# Side-chain edits in a minibinder against a nucleotidyltransferase

This site on a nucleotidyltransferase poses a mixed chemical problem: hydrophobic side chains and exposed backbone lie beside a cluster of acids, with basic residues nearby. A binder has to cover the nonpolar surface while finding partners for the polar groups it buries.

Target sequence: MISFLKQFKKNLQKKYKIQKAILFGSRARGDWLLTSDIDIILVSDDFASIPFRRRMADVLQYWNEDIDIEILCYTPAEFKRKKKEIGVVRQAVKEGVVI

Starting binder sequence: QENYTPEERAVFDRGAALFRAIVARYASLPARERGRLFNDAALELHSRVPPGMSDRDSEIMTFGQRDVRHEIHRRAAQ

Predicted structure:
């Protein structure tokens, strides 16, 4: 699991300066099953010029595994703000693993 | 827990409902075979969103569809 997530990040770095990548959800907590999806936050200044809904579509093109992956893409400014708010990002920071 | 206004809750619920409707077409497949299809379903959901939707509404709609994806994955594990 971690090895192909690191490869995914490495492939993305060919186009995006990925400043932080966080695995979260059941797979980060260790209570996952083979059918569990993968939850990832990506942080990059390069997302600033891209509408939120397009960011996931753009980065998903670099995902080559037959596993459901949920990707939330934020700029550093958005991430800094959202990690202080109640919600998915704050929970991800609390439980997540930096990759 | 998010503190959504009624309008934001409606966006969340719309995302959940849209995703559920799209993936209903895959209901006969084992969860192991649905991975790439769920990614495709999420892309289809976003392609149906009006181009003028704000980033905040797009994020909320994404959380709605995510809630359904997690429910389906959890049930498939049983």
């Amino acid at each position: 699991m971690i090895s192909f997530l690191k490869q995914f990040k490495k492939n993305l770095q060919k186009k995006y300066k990925i400043q932080k990548a966080i695995l979260f959800g059941s797979r980060a907590r260790g209570d996952w099953l083979l059918t569990s999806d993968i939850d990832i936050i990506l942080v990059s200044d390069d997302f600033a010029s891209i509408p939120f809904r397009r960011r996931m579509a753009d980065v998903l093109q670099y995902w080559n595994e037959d596993i459901d992956i949920e990707i939330l893409c934020y700029t550093p400014a958005e991430f800094k703000r959202k990690k202080k708010e109640i919600g998915v990002v704050r929970q991800a920071v609390k439980e997540g693993v930096v990759i | 827990q998010e503190n959504y206004t009624p309008e934001e809750r409606a966006v969340f619920d719309r995302g959940a409902a849209l995703f559920r409707a799209i993936v209903a077409r895959y209901a006969s497949l084992p969860a192991r075979e649905r991975g790439r299809l769920f990614n495709d379903a999420a892309l289809e959901l976003h392609s149906r969103v009006p181009p003028g939707m704000s980033d905040r509404d797009s994020e909320i709609m994404t959380f709605g569809q995510r809630d359904v994806r997690h429910e389906i994955h959890r049930r498939a594990a049983q």

The 78-residue binder meets the target mainly through helices 2 and 3. All structures are predictions, and outcomes come from scoring their interfaces, not from measurement. Each mutant is compared with the parent sequence, the best design up to that point. Edits always refer to the binder.

## 1. R56E

R56E leaves predicted affinity essentially unchanged. In helix 3, R56 lies near the target's like-charged K82. Glutamate removes that pairing but finds no stable partner, which may explain why the charge reversal gains nothing.

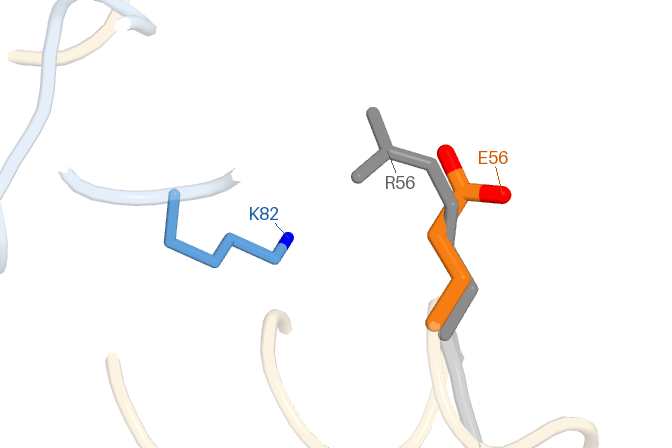
R56E near target K82, with the old side chain in gray, the new one in orange and target residues in blue. The close-ups each come from a single predicted structure, whose polar contacts are dashed; the discussion ignores those that don't recur across predictions.

## 2. F38V, N39D, D55R, R69Q

With F38V, N39D, D55R and R69Q, predicted affinity falls sharply, and no reliable complex is modelled. In the parent sequence, helix 2 rests F38 against target D68, while N39 hydrogen-bonds to the backbone of target I67 and I69. In helix 3, D55 bonds to the target F52 backbone and R69 pairs with target D68 and E70. Losing these polar partners is a plausible cause, but no edit can be singled out.

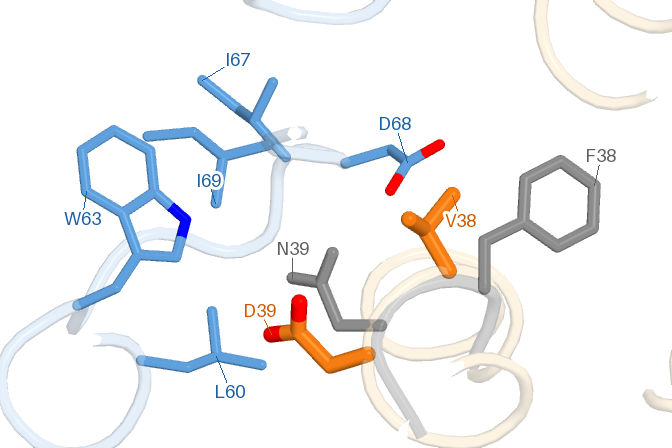
N39D and F38V laid onto the parent's pose, with target L60, I67, D68 and I69.

## 3. D55H

D55H is inferior by the score. Histidine still touches target F52 and avoids the like charge of target E78, but it lacks aspartate's hydrogen bond to the F52 backbone. That bond seems to be worth more than the relief from repulsion.

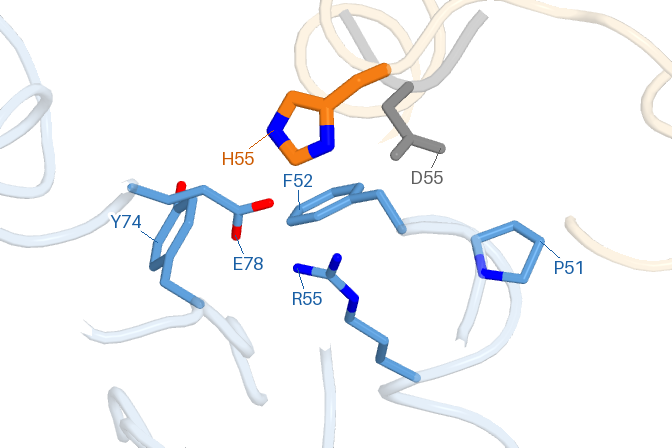
D55H beside target F52, R55 and E78.

## 4. R32W, G35M, F38K, R66Y

Predicted affinity decreases with R32W, G35M, F38K and R66Y. In helix 2, W32 and M35 make no lasting contact, and K38 lies against target D68 as phenylalanine did. In helix 3, Y66 reaches target L72 and the I71 backbone but gives up arginine's salt bridges to target D39 and E70. The lost charge is a likely, though unisolated, cause.

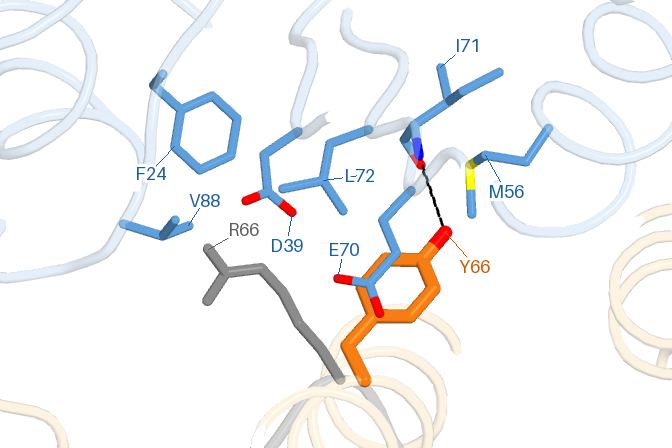
R66Y among target D39, E70, I71 and L72.

## 5. E59M, R66E

The mutant carrying E59M and R66E is far inferior by the score and has no trustworthy binding pose. Methionine cannot reproduce the hydrogen bond to target Y74 or the salt bridge to target K82 that E59 makes from helix 3. Glutamate at 66 would face the target acids D39 and E70. Either change could be responsible.

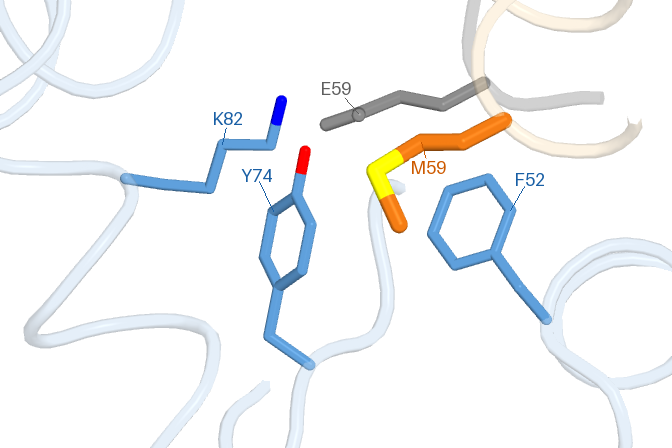
E59M with target F52, Y74 and K82.

## 6. R32Q, F63Y

R32Q with F63Y scores level with the parent sequence. Position 32 only grazes the target before and after. In helix 3, tyrosine keeps phenylalanine's packing against target L72 and V88 and adds a hydrogen bond to target Y74. Either aromatic ring appears to suit this patch.

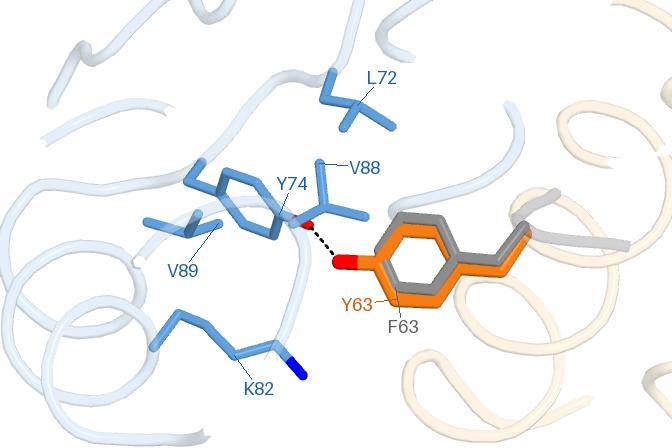
F63Y against target L72, Y74 and V88.

## 7. R36Q, A76K

Predicted affinity holds steady with R36Q and A76K. In helix 2, glutamine trades arginine's contacts with target D66, including a salt bridge, for a hydrogen bond to the target E65 backbone. K76, late in helix 3, finds no regular partner. The D66 salt bridge thus looks replaceable.

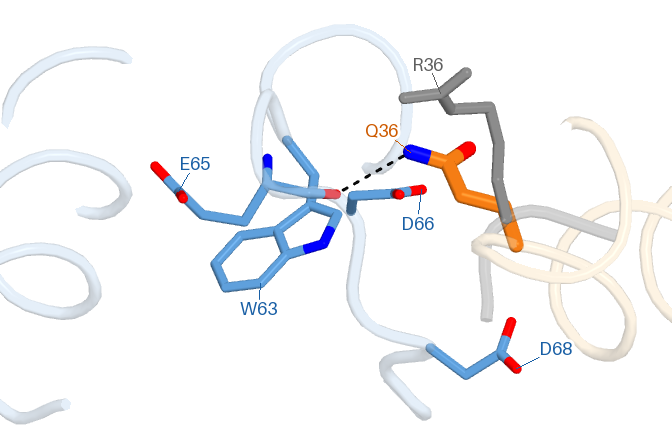
R36Q near target E65 and D66.

## 8. L43E, S58E, F63V, H70Y

L43E, S58E, F63V and H70Y together make predicted affinity fall steeply, leaving no credible pose. L43E brings charge to the target's hydrophobic M56, A57 and L60, S58E may crowd target F52 and R53, and F63V removes the ring from target L72 and V88. H70Y replaces a histidine bonded to target D37, D39 and E70. Their separate costs are unknown.

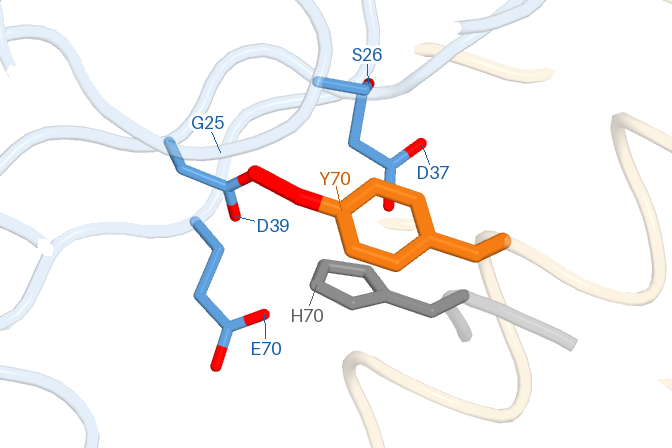
H70Y facing target D37, D39 and E70.

## 9. E2D, F63Q

E2D with F63Q is inferior by the score. Residue 2, in the N-terminal loop, loses only a faint contact. Q63 merely brushes target L72 and V88, which phenylalanine covers well. Poorer hydrophobic packing is the likelier explanation, consistent with the tolerance of tyrosine.

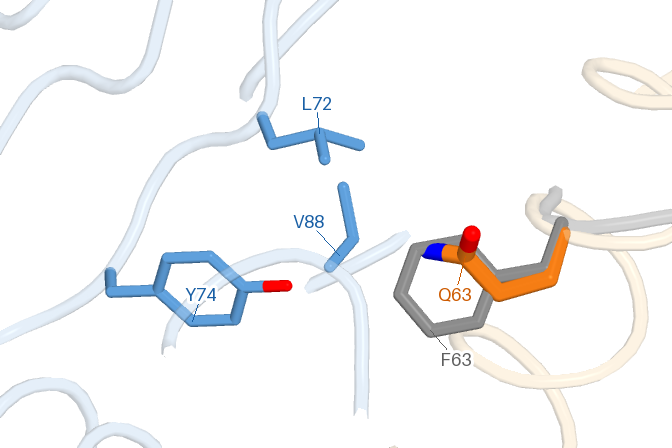
F63Q near target L72 and V88.

## 10. E59H

Predicted affinity falls with E59H. Histidine stays against target F52 and Y74 but loses the hydrogen bond to Y74 and the salt bridge to target K82. Filling the space is evidently not enough, and the carboxylate appears to matter.

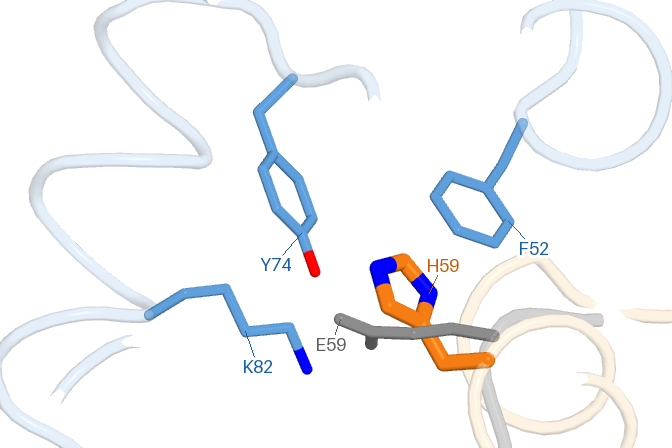
E59H with target F52, Y74 and K82.

## 11. S58A

S58A increases predicted affinity, and this mutant becomes the parent sequence. Both side chains sit against target F52 and R53. Serine's hydroxyl has no hydrogen bond to the target, so alanine may be cheaper to bury, and it also favors the helix. Elsewhere, binder R36 gains contacts with target W63 and I67 while some polar contacts disappear, so the benefit may not be purely local.

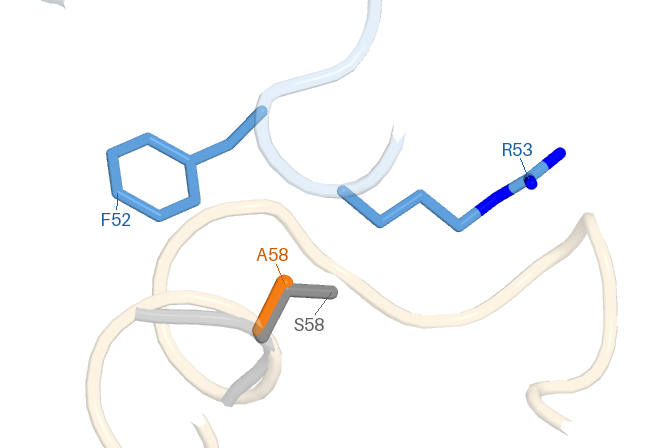
S58A against target F52 and R53.

## 12. E2D, F38Y, E59D, R69G

A large decrease in predicted affinity follows E2D, F38Y, E59D and R69G. D2 stays clear of the target, and Y38 adds a hydrogen bond to target E70. The shorter D59 keeps the salt bridge to target K82 but no longer reaches target F52 or Y74. G69 abandons salt bridges to target D37, D39 and E70 and may weaken helix 3. The losses at 59 and 69 probably dominate.

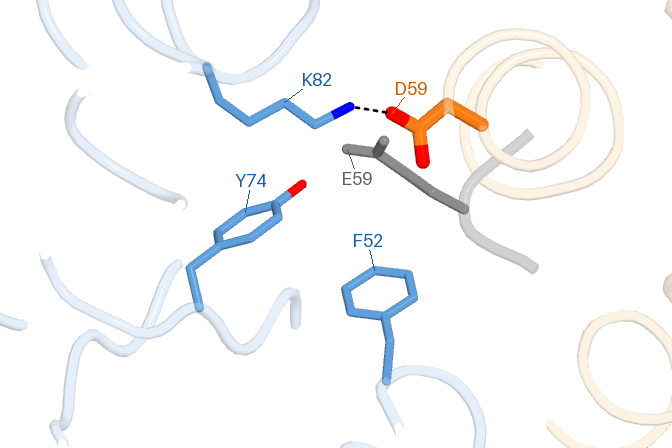
E59D with target F52, Y74 and K82.

## 13. G35A, V49L

The mutant with G35A and V49L is superior by the score, and both edits are carried forward. In helix 2, alanine turns a glancing contact with target D66 into packing and may stiffen the helix. In the following loop, leucine lies against target R53 as valine did. Both add a little nonpolar bulk, and their contributions cannot be separated.

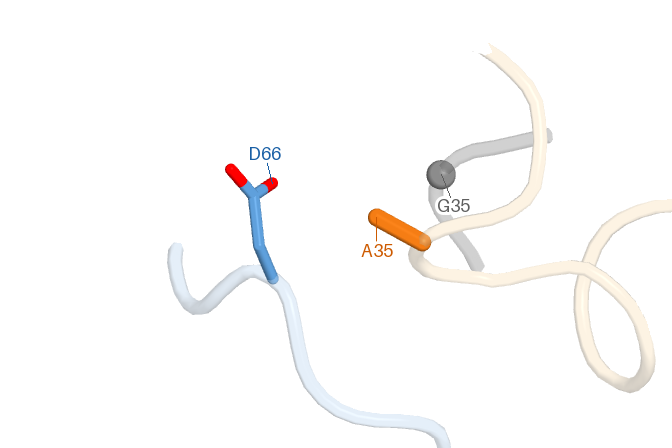
G35A beside target D66.

## 14. N3I

N3I makes no appreciable difference to predicted affinity. Asparagine in this N-terminal loop has no consistent target contact, and isoleucine only skims target I86, probably too lightly to help.

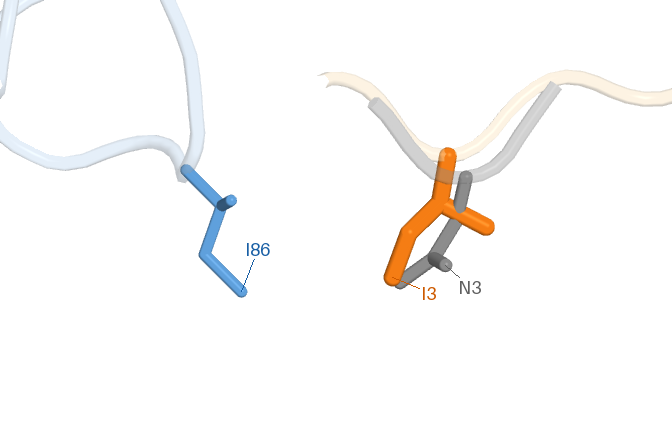
N3I near target I86.

## 15. L43N

With L43N, predicted affinity decreases. Leucine in helix 2 covers target M56, A57 and L60, whereas the smaller, polar asparagine only grazes A57. New salt bridges elsewhere, to target D66 and D68, do not make up the difference, which suggests that this patch needs a hydrophobic partner.

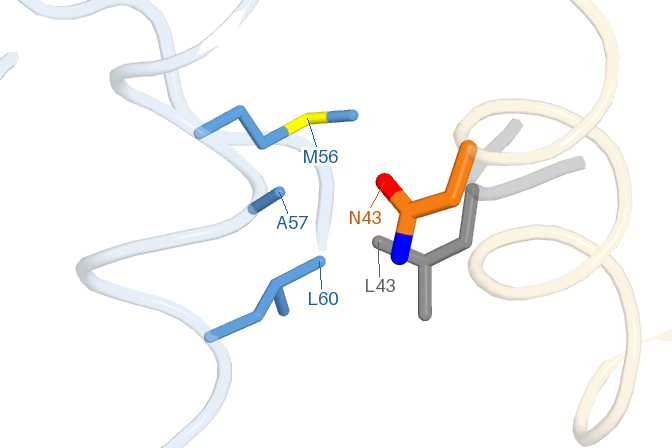
L43N facing target M56, A57 and L60.

## 16. Q1M, F38L, N39Q, G52D

Predicted affinity rises with Q1M, F38L, N39Q and G52D, and all four are kept. Q39 retains contact with target L60 and D68 but bonds to the backbone of target I67 instead of I69. L38 largely withdraws from target D68, while binder A35 shifts onto target I67 and D68. In the loops, M1 remains marginal and D52 has no steady partner. Helix 2 may sit better, but the contacts do not clearly explain the gain.

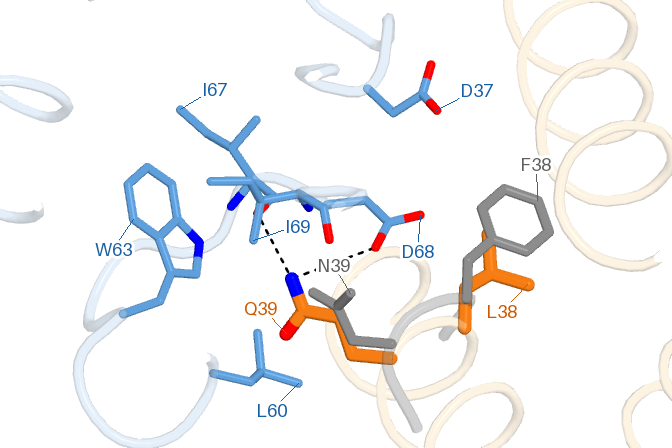
N39Q and F38L near target L60, I67, D68 and I69.

## The resulting design

Mutant 16 is the best overall, carrying Q1M, G35A, F38L, N39Q, V49L, G52D and S58A. It is far superior to the starting binder by the score, and its interface is predicted with confidence.

Final binder sequence: MENYTPEERAVFDRGAALFRAIVARYASLPARERARLLQDAALELHSRLPPDMSDRDAEIMTFGQRDVRHEIHRRAAQ

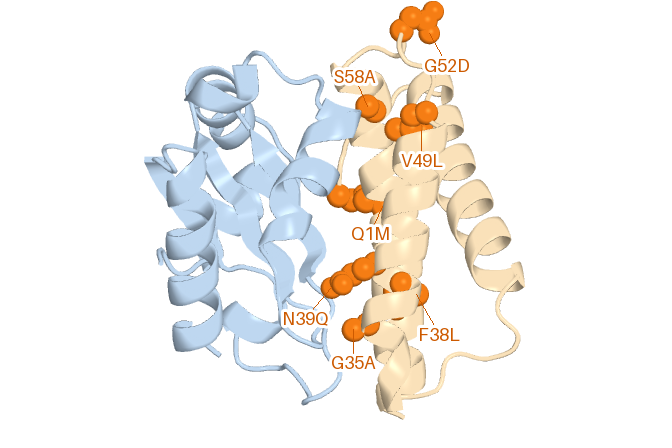
The final complex, with the target in pale blue, the binder in pale orange and side chains that differ from the start as orange spheres.

## What the predictions favor

Single edits give the clearest guidance. The predictions favor leucine at binder position 43 against target M56, A57 and L60, and alanine at 58 against target F52 and R53. They also favor aspartate at 55 for the target F52 backbone, and glutamate at 59 to reach both target Y74 and K82.

Combined edits point, less firmly, to an aromatic ring at 63 over target L72 and V88, and to arginines at 66 and 69, with histidine at 70, facing the target's acidic cluster. The best design also has alanine at 35, leucine at 49 and an amide at 39 that bonds to target backbone.

The changes to avoid are small polar residues on the hydrophobic patches, replacement of the acids at 55 and 59, and loss of positive charge opposite the target's acids. Edits to peripheral residues such as 3 and 56 offer little predicted benefit.